The target is RNA pyrophosphohydrolase from Pseudomonadota.

Target sequence: MAEQLHSVSDDDGYRPNVGIVLFNSTGQVLWARRSRHDGWQFPQGGIEQGETVEQAAYRELYEEVGLRPQNVELMGRTRNWLRYDVPGSLRSRSTTFKGQKQVWFLMKMLASDHEICLNHSEAPEFDRWRWVDYWLPPRKVVSFKRGVYELALSELEPMLRLV

Starting minibinder sequence: EKYEITDEQFSFLIRTFYYGEGDEEDAEELVKSLSLEDLTYVYAFLVQNYTKEERAKLRNFLIMLRELIDKRKEELGVEDDDD

Here is the predicted structure of the unmutated complex.
């Protein structure tokens, strides 16, 4: 049985999050530069209270990349939470924060590249994007995300459908 | 990429700048001693793993990190990675 994705995560200390692997007809994936130039990453964001993981994925797709559900085809998702720990976390006080837990979604781009829009707000998450090879991101992402990227891309890769 | 900051050092920075529990002068000295790679790692970690509300508590620390990163990039002639 899949983990209960709507639960408050106080029990396990991991903050629930979604990630998006958006691919084009040649199998390249969307890779985006954070606006403060602190690295390139896949689109991602926290799951808000009351959201399903799928609702969070579409909200983040719109907020960060400007794409609506009709612009993409949902191909699948990772089955279970993928976790990474935060270094230097503190266990003092009444809360314990251990890291992030993520569900990753594979989405096929159906729209023209011109539909991608990064500047929906005065503080956009990303300021640049590009298509890159499917396996480039784990080699370039900040080190604390590398393991989760490798696991997510490995699980999603069989779901690619380029035609 | 390789970073040298330890978990204990990172925790000390969080205890000091987020919780107000450490010696701020010692924490600032540690930050100023960090390499560009360590500064970038700490900054990326905070921006990518903390909520907006939590980052508001870290506002001055994040500003310090950004300023040091920019200064070190200028001194070393490093440009932002476009590839």
């Amino acid at each position: 049985m899949a983990e209960q994705l709507h639960s408050v995560s106080d029990d396990d200390g991991y903050r629930p999050n979604v990630g998006i692997v958006l691919f084009n007809s040649t199998g390249q994936v969307l890779w985006a530069r954070r606006s403060r130039h602190d690295g390139w990453q896949f689109p991602q964001g926290g799951i808000e209270q009351g959201e399903t993981v799928e609702q969070a994925a579409y909200r983040e797709l719109y907020e960060e990349v400007g794409l609506r559900p009709q612009n993409v085809e949902l191909m699948g998702r990772t089955r279970n939470w993928l976790r990474y720990d935060v270094p230097g976390s503190l266990r003092s006080r009444s809360t314990t924060f251990k890291g992030q837990k993520q569900v990753w979604f594979l989405m096929k781009m159906l729209a023209s590249d011109h539909e991608i829009c990064l500047n929906h707000s005065e503080a956009p998450e990303f300021d640049r994007w590009r298509w890159v090879d499917y396996w480039l991101p784990p080699r370039k992402v900040v080190s604390f995300k590398r393991g989760v990227y490798e696991l997510a891309l490995s699980e999603l890769e069989p779901m690619l459908r380029l035609v | 990429e390789k970073y040298e900051i330890t978990d204990e050092q990172f925790s000390f920075l969080i205890r000091t700048f987020y919780y107000g529990e450490g010696d701020e002068e010692d924490a600032e000295e540690l930050v100023k001693s960090l390499s560009l790679e360590d500064l970038t790692y700490v900054y990326a970690f905070l921006v990518q793993n903390y909520t907006k509300e939590e980052r508001a508590k870290l506002r001055n620390f994040l500003i310090m990190l950004r300023e040091l990163i920019d200064k070190r990039k200028e001194e070393l002639g490093v440009e932002d990675d476009d590839d």

All structures and changes in binding described here are computational predictions, not laboratory measurements.

The first design combines D7G and F10Y in the binder's helix 1 with D82Q near its C-terminus. Its predicted binding strength is lower than that of the template, the best design so far and here the starting sequence. Neither binder is reliably placed on the target, so contacts cannot explain the decline, and the starting sequence is kept.

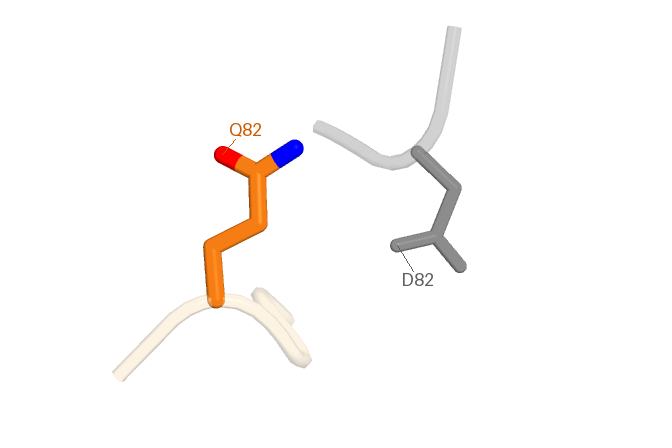
D82Q, with the old binder overlaid on the new pose and no target residue near enough to draw; close-ups show old side chains in gray, new ones in orange and target residues in blue. Here and below, any dashes link polar atoms that lie close in one sampled model; the text counts only contacts that most of the models share.

Modelled binding after S11H, also in helix 1, is worse than that of the template. Histidine is much bulkier than serine, but the binding mode remains uncertain with either residue and offers no explanation. The mutation is dropped.

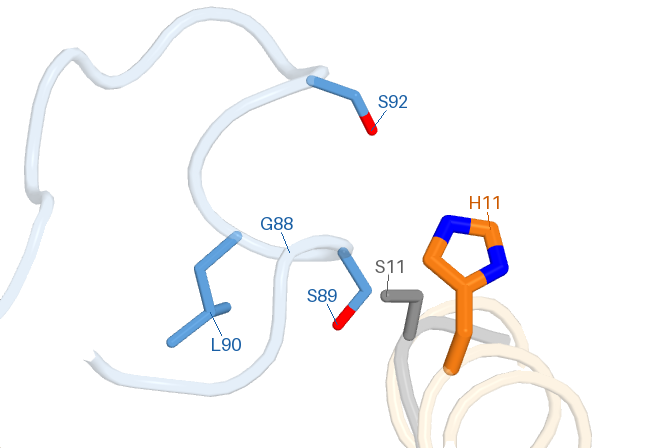
S11H with target Gly88, Ser89, Leu90 and Ser92.

For predicted binding, Y41R in helix 3 is harmful. It exchanges an aromatic ring for a flexible, charged side chain, though without a dependable pose the loss cannot be traced to any contact. The binder keeps Tyr41.

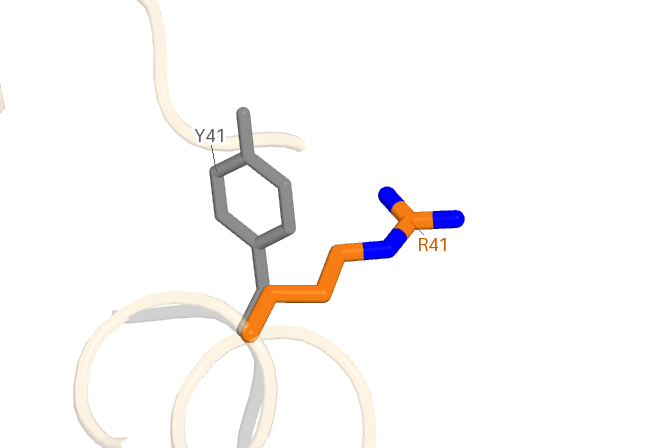
Y41R, with the old binder overlaid on the new pose and no target residue near enough to draw.

With I14F in helix 1, computed affinity rises above that of the template. A defined binding mode now emerges, in which the binder's Phe14 lies against Leu90 and Arg91 of a target loop. The broad ring probably gives this loop a better nonpolar surface to settle on than isoleucine does. This design becomes the template.

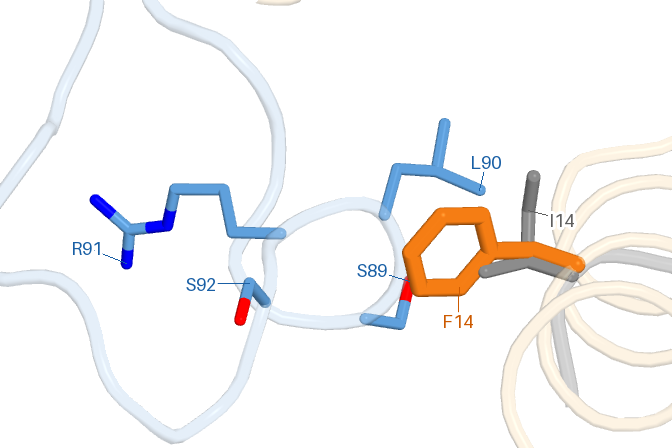
I14F with target Ser89, Leu90, Arg91 and Ser92, the old binder overlaid on the new pose.

With F10S, F14L and Y19Q together in helix 1, the binder is predicted to end up binding worse. Binder residue 10 moves from target Leu90 to Ser89, while residue 14 keeps Leu90 but loses Arg91. The binder's Tyr19 rests on target Arg93 and hydrogen-bonds to its backbone, whereas glutamine only grazes the loop. Removing so much aromatic surface plausibly loosens the fit, but no single mutation can be blamed, and none is kept.

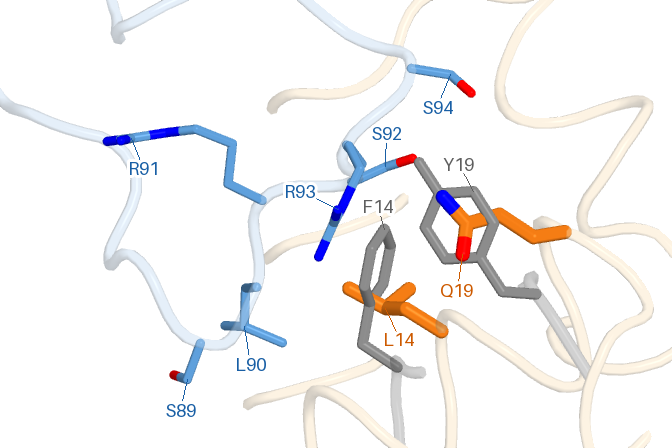
F14L and Y19Q with target Ser89, Leu90, Arg91, Ser92, Arg93 and Ser94.

Bearing F45V in helix 3, the binder is expected to bind the target more strongly. Its Phe45 contacts target Val86, Leu90 and Phe144, whereas valine sits against Pro87 and Phe144. Binder Val47 also gains contact with target Asp38, and binder Tyr50 with target Val86, although helix 1 gives up some contacts. The smaller side chain may let helix 3 seat more closely while keeping the patch nonpolar. F45V is carried forward.

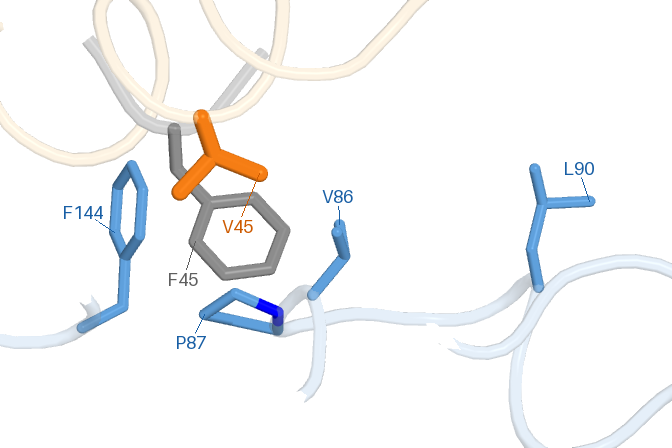
F45V with target Val86, Pro87, Leu90 and Phe144.

Predicted binding strength for the F10I variant, altered in helix 1, is higher than for the template. The binder's Phe10 touches only target Gly88, but isoleucine reaches Pro87 as well, and the neighboring Ser11 now meets Gly88. A compact, branched hydrophobic group appears to suit this stretch of the target loop better than a ring. F10I joins the template.

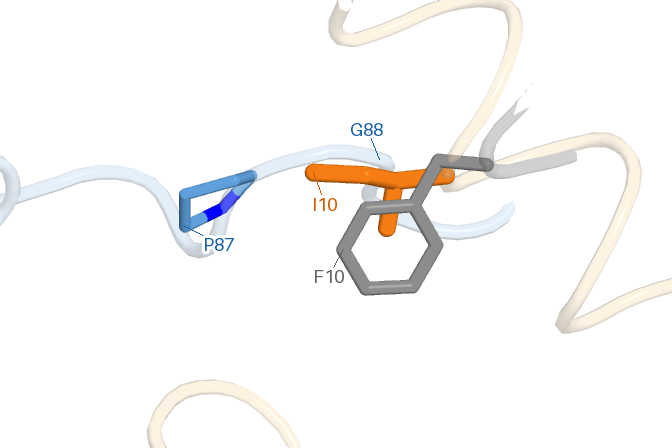
F10I with target Pro87 and Gly88.

After F14R and Y19G in helix 1 and Y41E in helix 3, modelled binding is far worse than that of the template. The binder no longer has a well-defined position on the target. In the template, its Phe14 covers target Leu90, its Tyr41 lies across target Pro87, Val142 and Phe144, and its Tyr19 only brushes the loop. Charges are probably poor partners for those nonpolar surfaces, and glycine may destabilize the helix, but the effects cannot be separated. All are discarded.

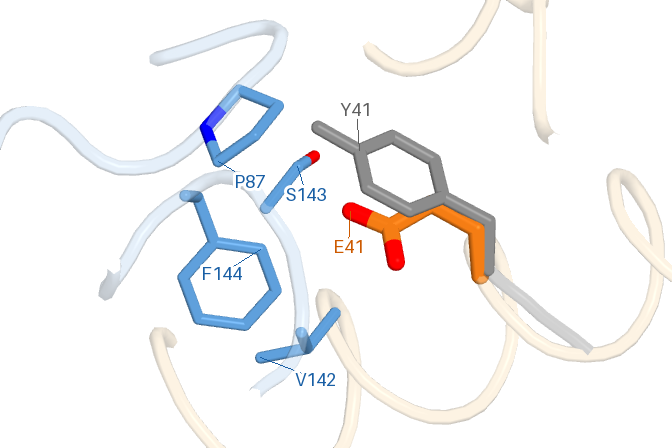
Y41E with target Pro87, Val142, Ser143 and Phe144, the variant overlaid on the earlier design's pose.

For computed binding, N49D in helix 3 is very harmful. The binder's Asn49 hydrogen-bonds to target Tyr84, nestles against Val86 and Phe144, and bonds through its backbone to Gln100. Aspartate retains these contacts and adds a hydrogen bond to target Gln44 and a salt bridge to Lys145, while binder Gln48 loses a hydrogen bond to target Asp38 and its contact with Phe144. The cost of placing a charge in a partly nonpolar site may outweigh the new bonds. Asn49 stays.

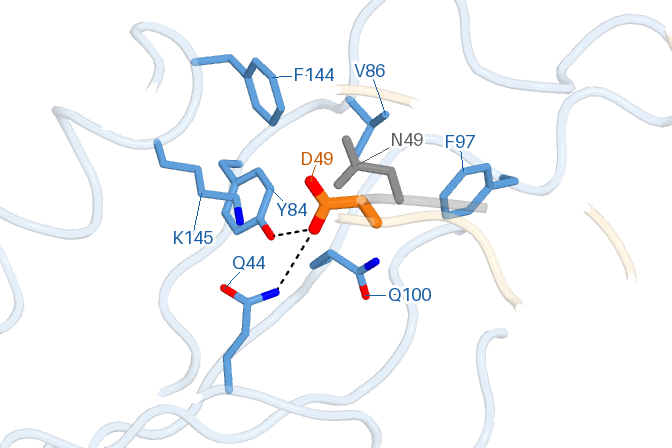
N49D with target Gln44, Tyr84, Val86, Phe97, Gln100, Phe144 and Lys145.

With Y18F in helix 1, predicted affinity stays about level with the template. The binder's Tyr18 has no persistent partner, whereas phenylalanine touches target Leu90. The added contact seems to contribute little, perhaps because binder Phe14 already covers that leucine. The template is unchanged.

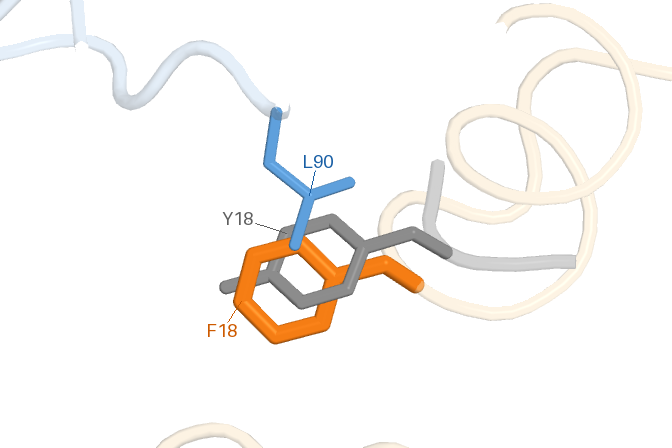
Y18F with target Leu90.

As for Y19A, the next position along helix 1, the binder is predicted to bind about as well as before. Tyrosine makes only glancing contact with target Leu90, Ser92, Ser94 and Thr95, and alanine just skims Ser92. The ring therefore appears dispensable in this template, but removing it brings no clear gain, so it is kept.

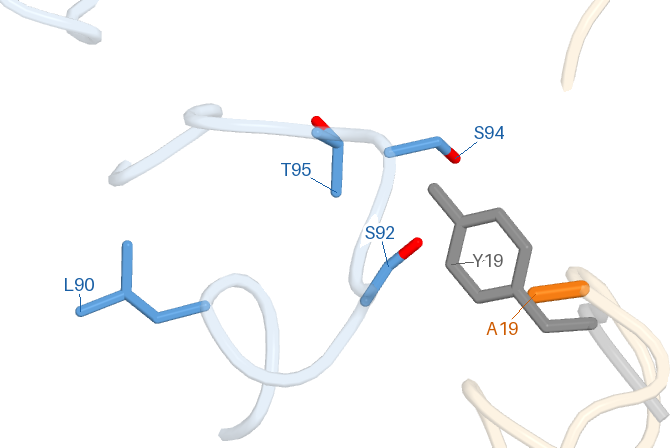
Y19A with target Leu90, Ser92, Ser94 and Thr95.

Bearing E21D in a loop and Y43K and A44L in helix 3, the binder is modelled to bind more strongly. Its Tyr43 simply leans on target Asp38, whereas lysine forms a salt bridge with it and a hydrogen bond to the backbone of His37. At binder position 44, leucine turns alanine's marginal contacts with target Asp38 and Val142 into firm packing. Binder Asp21 only brushes target Arg93, where glutamate has no steady partner. Binder Arg66 also pairs with target Asp38, while binder Gln48 gives up some contacts. Charge complementarity and better filling are plausible causes, though no mutation is tested alone. All three enter the template.

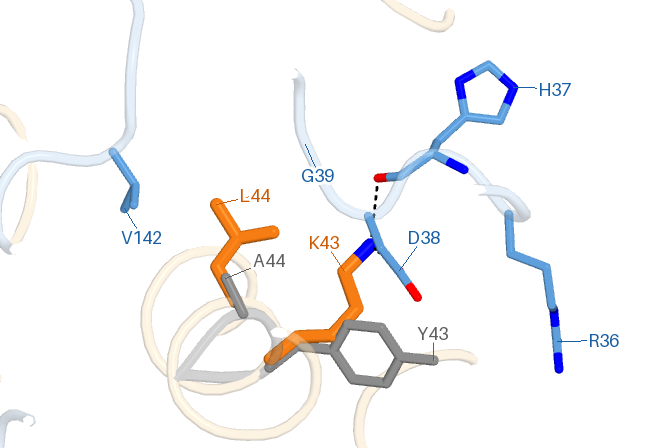
A44L and Y43K with target Arg36, His37, Asp38, Gly39 and Val142.

Computed binding strength for the N49W variant is far lower than for the template. Tryptophan spreads over a wider target surface, including Pro87, Leu90 and Phe97, but lacks asparagine's hydrogen bond to Tyr84. The binder shifts, pulling its Ile10 away from target Pro87 and Gly88 and breaking the hydrogen bond from its Tyr3 to target Ser143. The site apparently cannot accept this much bulk without disturbing the rest of the interface, and the mutation is dropped.

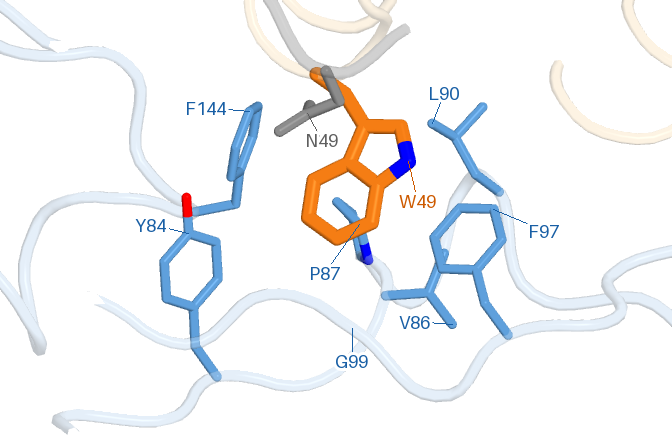
N49W with target Tyr84, Val86, Pro87, Leu90, Phe97, Gly99 and Phe144.

Predicted binding after E54N in helix 4 is worse than that of the template. The binder's Glu54 forms a salt bridge with target Arg15, while the shorter, neutral asparagine finds no lasting partner. The bridge between binder Asp82 and target Arg128 also disappears, and new hydrogen bonds elsewhere evidently do not compensate. The negative charge at position 54 seems useful and is retained.

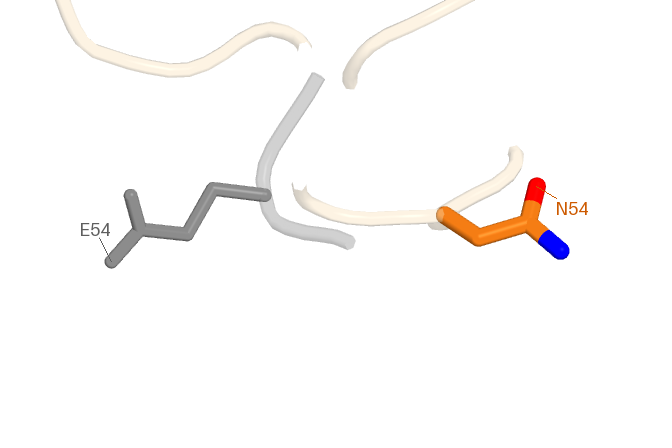
E54N, with the old binder overlaid on the new pose and no target residue near enough to draw.

The combination of Y18F in helix 1, N49Q in helix 3 and D80S in the tail is very harmful to modelled binding. Binder residue 18 now touches target Leu90 as either tyrosine or phenylalanine. Gln49 keeps the hydrogen bond to target Tyr84, but bonds to Gln100 through its side chain instead of its backbone. Ser80 loses aspartate's contact with target His37, and binder Asp82 again parts from target Arg128. Y18F alone is neutral in an earlier template, so the longer amide or the altered tail is the likelier cause. None is adopted.

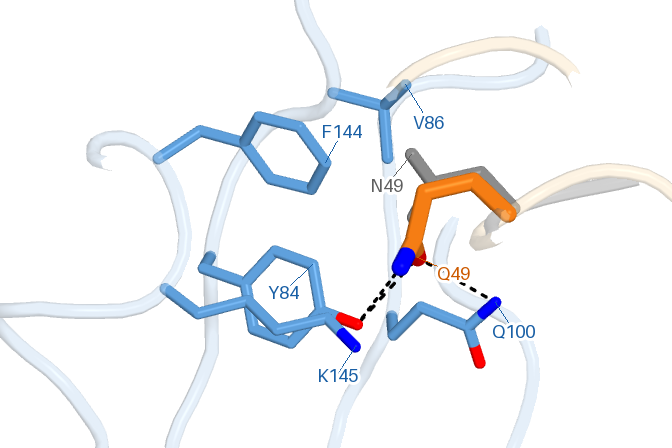
N49Q with target Tyr84, Val86, Gln100, Phe144 and Lys145.

With Q48E in helix 3, expected affinity sinks far below that of the template. The binder's Gln48 lies against target Arg34 and hydrogen-bonds to Lys145 and the backbone of Asp38. Glutamate gains a salt bridge to Lys145 but cannot donate a hydrogen bond to that backbone. Bonds from binder Lys43 to target His37 and from binder Tyr3 to target Ser143 are also lost. The site probably needs an amide that can both donate and accept, so Gln48 stays.

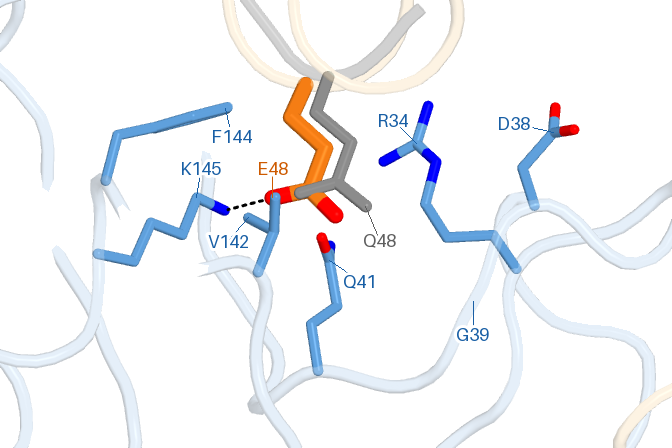
Q48E with target Arg34, Asp38, Gly39, Gln41, Val142, Phe144 and Lys145.

The best design overall carries F10I, I14F, E21D, Y43K, A44L and F45V. It is predicted to bind far better than the starting design, with a confidently modelled interface.

Final sequence: EKYEITDEQISFLFRTFYYGDGDEEDAEELVKSLSLEDLTYVKLVLVQNYTKEERAKLRNFLIMLRELIDKRKEELGVEDDDD

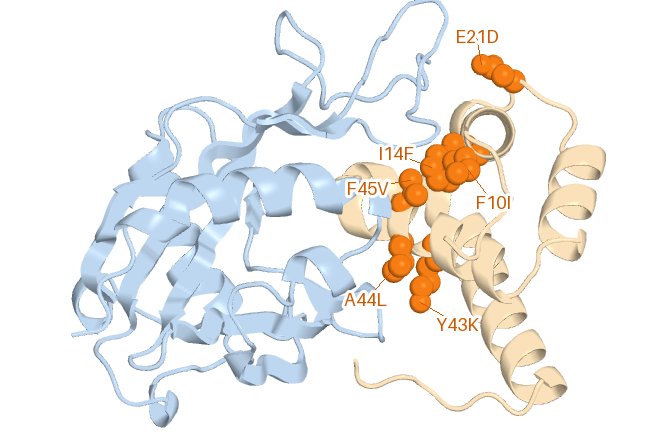
The final complex, with the target in pale blue, the binder in pale orange and side chains that differ from the start as orange spheres.

For this target, the predictions favor well-fitted nonpolar side chains against the loop from Val86 to Leu90 and the patch at Val142 and Phe144. In the binder, this means an aromatic ring at position 14, compact branched residues at 10 and 45, and retention of Tyr41. Positions 18 and 19 appear more tolerant. Binder Lys43 and Leu44, favored as part of a combined change, engage target Asp38 and Val142, while an acidic residue at binder position 54 pairs with target Arg15. The binder's acidic tail also meets target Arg33, Arg128 and Arg130, though its contribution is not isolated.

The predictions most strongly favor keeping the binder's neutral amides Gln48 and Asn49, which hydrogen-bond to the target's Asp38 backbone, Lys145, Tyr84 and Gln100. They argue against acids at either position, even when a salt bridge forms, against extra bulk at 49, and probably against charges at 14 and 41. Additional contacts do not by themselves improve predicted binding.